Side-chain changes in a minibinder against a ferric uptake regulation protein

The starting design is a helical minibinder of 71 residues, and its target is the ferric uptake regulation protein of a Deltaproteobacteria bacterium. Nothing here is measured: every structure and outcome is a computational prediction.

Target: MKMSVLEEKLRQKNLKITPQRLEILRAVQHHQCDHPSAELIYQAVKKRYPAVSLATVYKTLETLVQIGEIRIAIVSDGKTRYDTRMDRHHHFLCSACGGVQDVEMRMDCLETCTPESLVGKGTIHRGEVIFHGICSGCEAKQAPAPNTPLL

Starting design: NNEREREVRELREEFEKELEKYKDKFKREEDEEDAREFMEQLLKDFRNGQITREQAKEFFLDLLILLAEYQ

A model of the two together, with the target as the first chain:
């Protein structure tokens, strides 16, 4: 995301670019592939700008969601994880480390196949899937030891 | 104290010099005023010990480049 585009959109919402907000935007851009939480953004910004408040971080992230520059990827364990991708996709949540990964899956079936229980109950605009499991990195940590050679 | 206020005054002068280098590249009339408001917040945070002199200079330069790059 180009920072000048974000600055212009914040101005259109009558929000000034303060040093704290600029650092928050930079942290969001830096972590755009990480599905960051507000806490992760806060800790990253605090290292460079100790005066930042968690309230300012939440408000800035909320504004970015409102203007469509980021969206909520997943809410897990009371924590909101943010996503800078605006195209339709899905997510995988690792129950061991809490990591969130993007999942590419064709949506044709979810959009064209109305579940039986929803027939006549309304119009479906989109479907989203969250896969729960253990990521390959965490599986490697719990994998059995390699074969011990027999002598 | 008198040393801290001198440091703030010197940093303000540096910011004014940097602003003059970039303001002709600003795309919007309000950009200069916004840069000055940003500068005042940095000077306040520097005076209060929240950021270092080098951090303040880096943050201001980042803003000036951002404003000059906007179309």

The binder rests its second and third helices against the target. Binder F38 and L42 meet the loop and helix start around target P19, while F59 lies against target E23, R48 and Y49. To one side, binder R28, D31, D34 and E37 form salt bridges with target E8, R11 and K16. Each design is compared with the reference, the best design up to that point, and all changes are in the binder.

The first design is F38->D + Q50->E + E58->D. F38 covers target I17, T18, P19 and L22, Q50 touches A51, and E58 pairs with R48. It ranks far worse, with no reliable pose. A charge on a largely nonpolar patch may be costly, though the three changes cannot be separated.

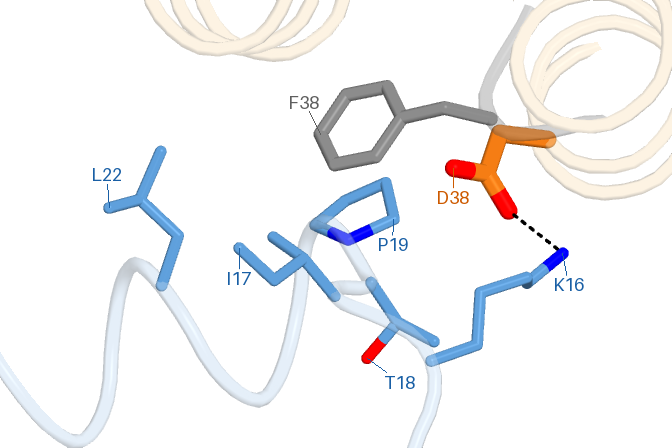
F38->D beside target K16, I17, T18, P19 and L22, with the old side chain gray, the new one orange and target residues blue. Here and below, any dashes link polar atoms that lie close in one sampled model; the text follows the consensus of the predictions, so the two can differ.

F38->N replaces the same ring, over target I17 to P19 and L22, with a small neutral amide. Predicted affinity rises, and this becomes the reference. N38 keeps only the contact with P19, but binder K27 and R28 gain salt bridges to target E7, and L42 reaches Y49. Removing bulk may let the helices settle differently.

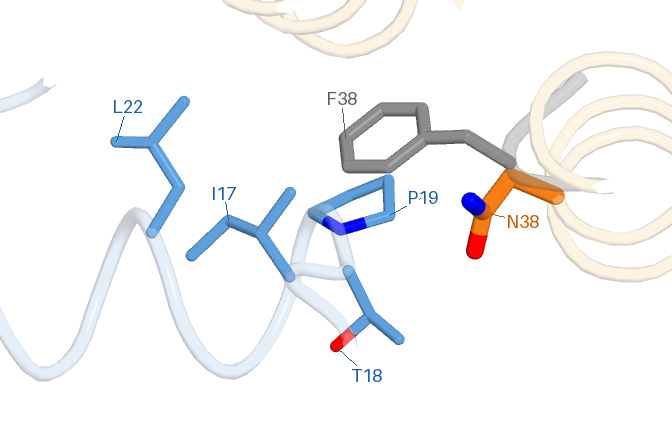
F38->N with target I17, T18, P19 and L22.

In L42->K + Q50->S + Y70->I, the old L42 lies on target P19 and Y49, Q50 touches A51, and Y70 has no lasting contact. The design scores far below the reference and finds no dependable placement. A lysine between proline and tyrosine is a plausible cause, but it is not tested alone.

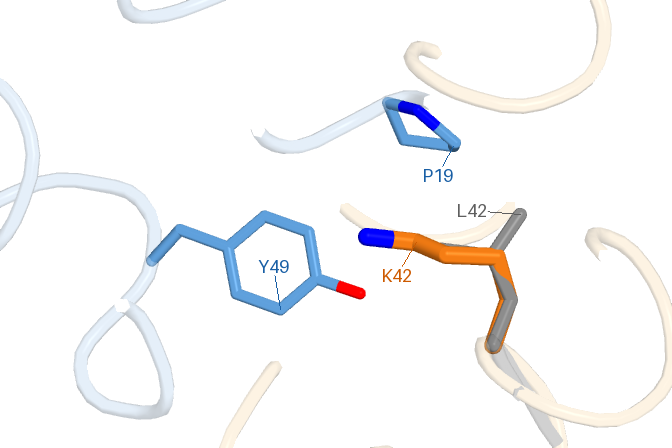
L42->K near target P19 and Y49, overlaid on the earlier pose.

F59->L shrinks the side chain that meets target E23, R48 and Y49. The modelled interaction gets weaker. Leucine keeps E23 and Y49 but loses R48, and binder Q55 loses its hydrogen bond to the R48 backbone. New contacts, including a salt bridge from binder D62 to R48, apparently do not compensate.

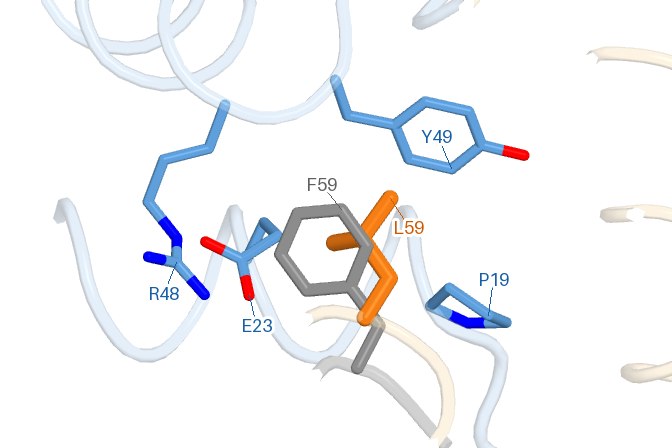
F59->L among target P19, E23, R48 and Y49.

Q55->V swaps a glutamine that hydrogen-bonds to the backbone of target R48. This design ranks far worse, and its position on the target is uncertain. Valine cannot make that bond, which this arrangement of the interface may depend on.

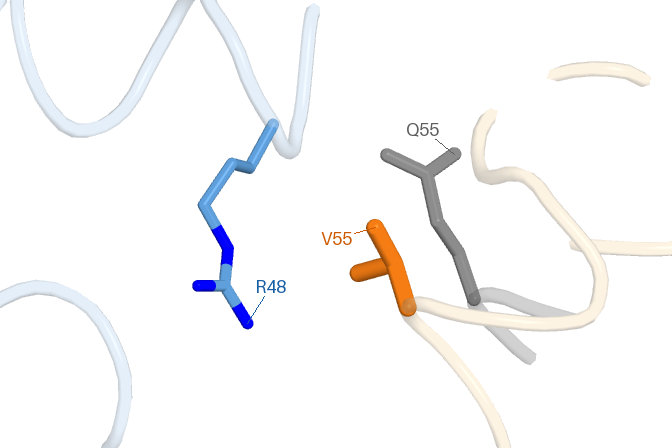
Q55->V next to target R48.

F59->L + L63->Y + L66->I alters three positions on the third helix. F59 meets target E23, R48 and Y49, L63 grazes I17 and L22, and L66 touches M3, S4, E7 and I17. The combination scores above the reference and replaces it. Y63 lies across target I17, T18 and P19, the patch binder F38 once covered, while I66 meets M3 and L22, and L59 keeps E23 and Y49. Since F59->L alone is unfavorable, the gain presumably needs one or both of its partners. Binder Q55 also trades its backbone bond for contact with target P50.

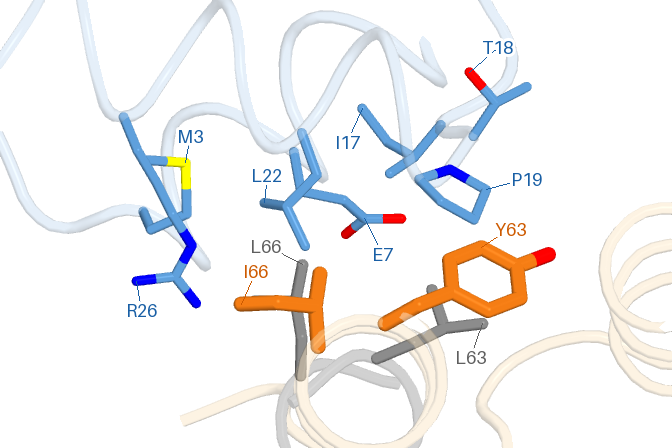
L66->I and L63->Y with target M3, E7, I17, T18, P19, L22 and R26.

Next is R28->N + L42->M + E69->L. R28 bridges to target E7 and E8 and leans on R11, L42 touches P19 and Y49, and E69 just brushes S4. Predicted affinity falls sharply. Neither N28 nor L69 holds a contact, and M42 retains only P19. Losing two salt bridges is a likely contributor, although the other changes may share the cost.

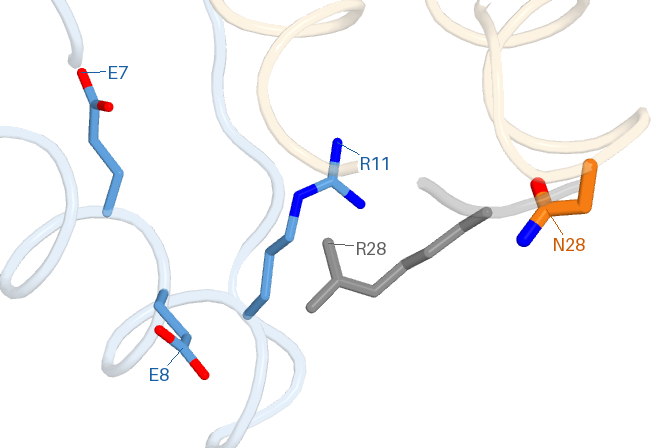
R28->N near target E7, E8 and R11.

L42->R changes only the leucine against target P19 and Y49. It is expected to hurt badly, and no convincing complex emerges. A long, charged side chain probably fits poorly between these two rings, in line with the earlier design carrying lysine here.

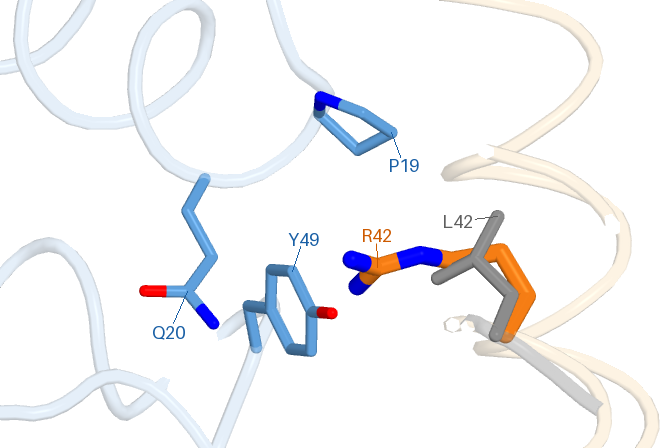
L42->R near target P19, Q20 and Y49, overlaid on the earlier pose.

In N38->Q + D45->E + E58->L, N38 starts against target T18 and P19, D45 hydrogen-bonds to Y49 and touches A51, and E58 hardly reaches R48. The design ranks far below the reference, without a trustworthy pose. The longer side chains at 38 and 45 might crowd the interface, but no contacts are available to show it.

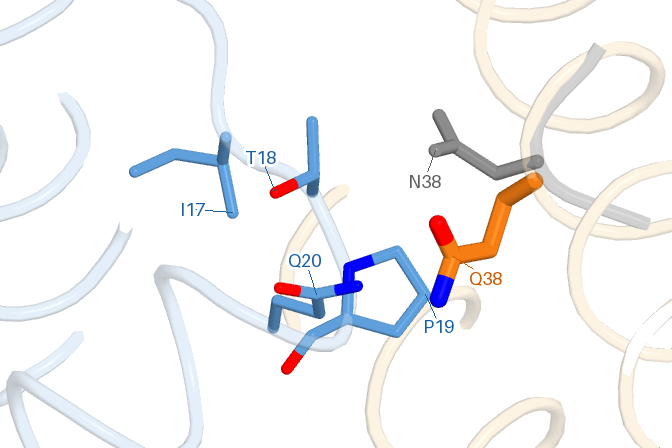
N38->Q near target I17, T18, P19 and Q20, overlaid on the earlier pose.

Q55->V is now applied to the current reference, where Q55 rests on target P50. The modelled interaction gets stronger, and the change is kept. V55 sits against target R48, binder N38 gains a hydrogen bond to the I17 backbone, and Q41 and D45 pick up packing on P19 and Y49. The same change was very costly earlier. The likely difference is that the glutamine has already lost its backbone bond, so valine gives up little and adds a nonpolar contact.

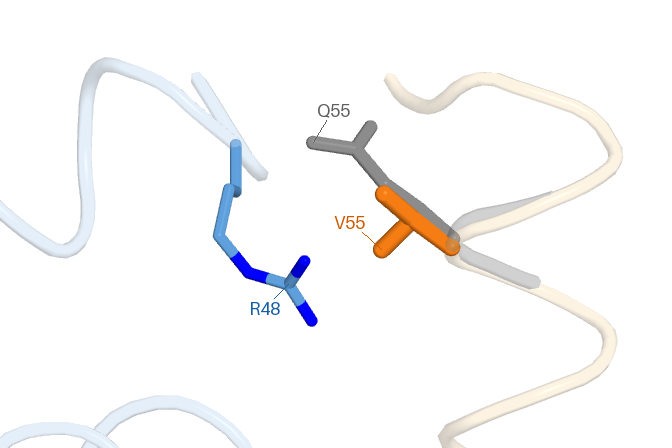
Q55->V beside target R48, with the old binder overlaid on the new pose.

D62->A trims an aspartate that only skims target L22. The ranking is essentially unchanged, so the reference stays. Alanine lightly touches L22 and R26, suggesting that the acid contributes little in this pose.

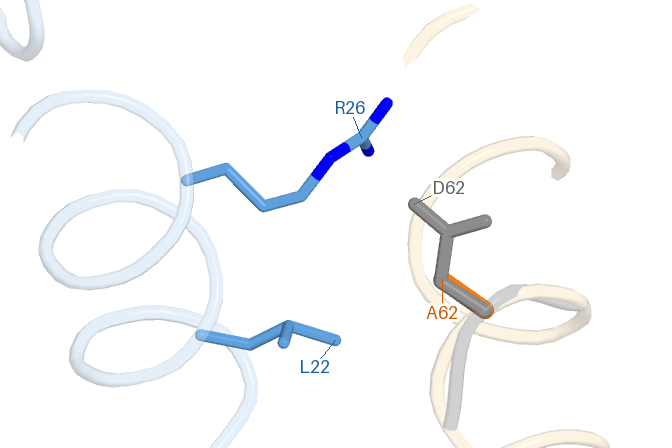
D62->A with target L22 and R26.

I65->L changes a residue with no regular target contact. It scores level with the reference. Leucine also stays clear of the target, which probably explains the tie.

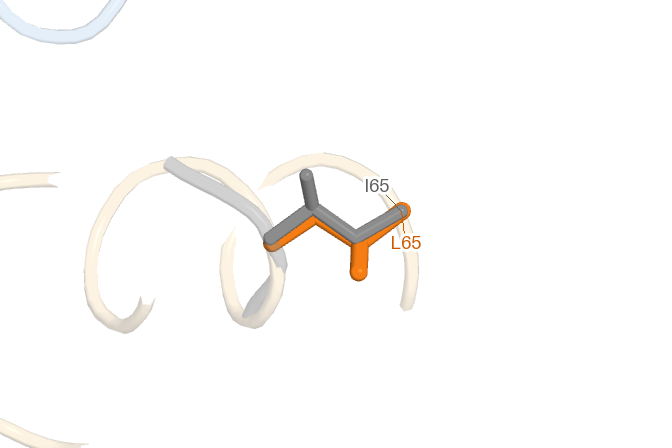
I65->L, with no target residue close enough to draw.

K27->Q removes a charge from a loop residue that by now has no stable partner on the target. Predicted affinity holds steady. Glutamine finds no partner either, so the lysine's earlier bridge to target E7 seems dispensable here.

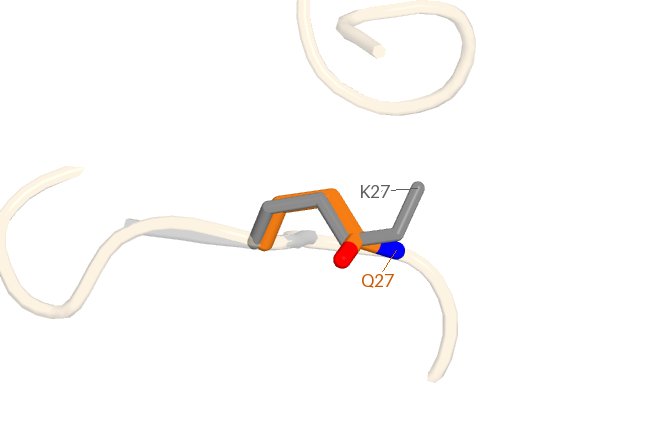
K27->Q, with no target residue in drawing range.

E30->A shortens a glutamate at the fringe of target R11. It is expected neither to help nor to hurt. Alanine is just as marginal a contact, and there was no firm salt bridge to lose.

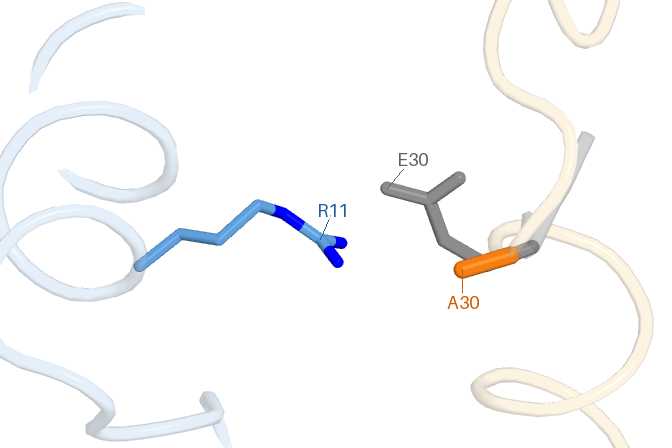
E30->A near target R11.

D45->A replaces a residue that both hydrogen-bonds to and presses on target Y49. The design ranks about the same and is not carried forward. A45 keeps the packing without the bond, and binder Q50 loses its bond to the A51 backbone. Neither bond appears essential.

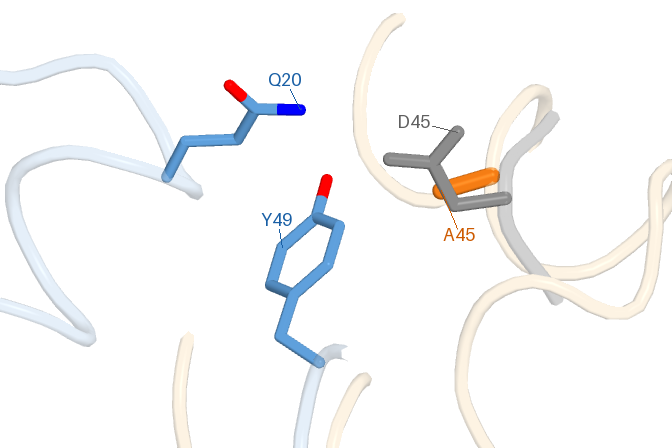
D45->A with target Q20 and Y49.

D34->E + I66->R + Y70->F changes a residue bridging target R11 and K16, one touching M3 and E7, and one resting on E8. The modelled interaction is much weaker. E34 keeps only R11, R66 meets M3 and L22, and F70 shifts to S4. The bridge from binder R28 to target E8 and the bond from binder N38 to the I17 backbone also disappear. Arginine on a nonpolar patch and the lost polar pairs are both possible causes.

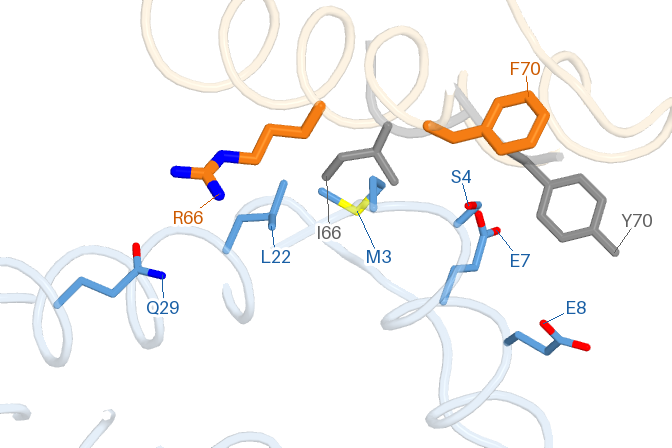
I66->R and Y70->F with target M3, S4, E7, E8, L22 and Q29.

D31->E lengthens an aspartate that scarcely contacts target R11. It scores below the reference. E31 makes a salt bridge with R11 but also approaches the like charge of E7, while binder R28 loses E8 and N38 loses its backbone bond. The new pair seems to cost more in its surroundings than it returns.

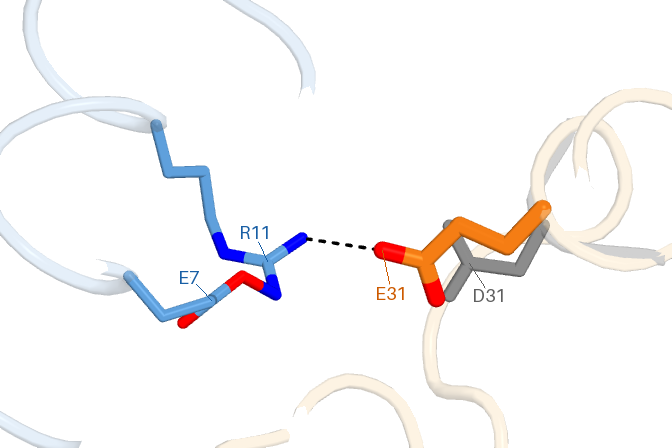
D31->E between target E7 and R11, with the old binder overlaid on the new pose.

Y70->F removes the hydroxyl from the tyrosine on target E8. Predicted affinity is about the same, although F70 keeps no consistent contact. This suggests that the large loss in the earlier triple change comes mainly from D34->E, I66->R or both.

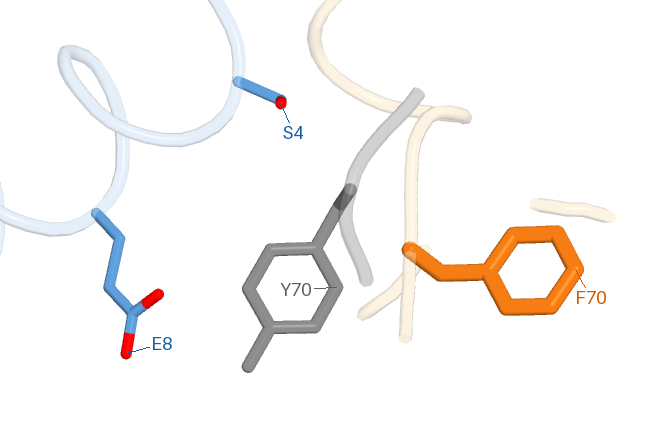
Y70->F near target S4 and E8.

The best design overall carries F38->N, Q55->V, F59->L, L63->Y and L66->I. It ranks far better than the start, and its interface is predicted with confidence.

Final design: NNEREREVRELREEFEKELEKYKDKFKREEDEEDARENMEQLLKDFRNGQITREVAKELFLDYLIILAEYQ

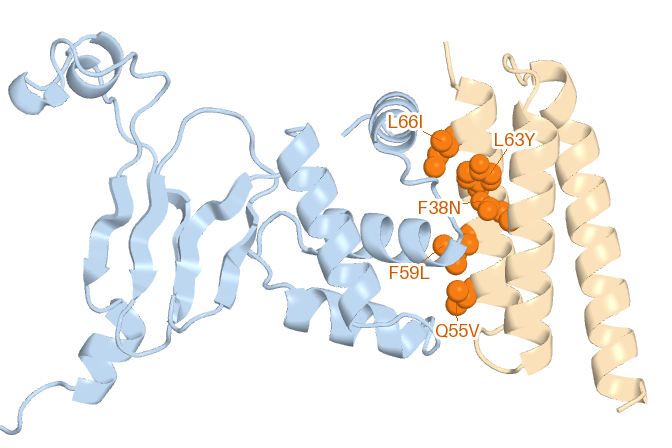
The final complex, with the target pale blue, the binder pale orange and the changed side chains as orange spheres.

The predictions favor an uncharged center on the target surface running from I17 and P19 to Y49. That means leucine at binder 42, and a small amide at 38 that can reach the target's I17 backbone. On the binder's third helix they favor L59, Y63 and I66 as a set, with valine at 55 against target R48 only once that set is present.

Around this center, the favored design pairs binder R28 with target E7 and E8, D34 with R11 and K16, E37 with K16, and E58 with R48, though none of these pairs is tested alone. Binder positions 27, 30, 45, 62, 65 and 70 tolerate the single changes tried. The predictions argue against a positive charge at 42 and a longer acid at 31, and less directly, because other changes came with them, against a charge at 38 or 66 and the loss of R28.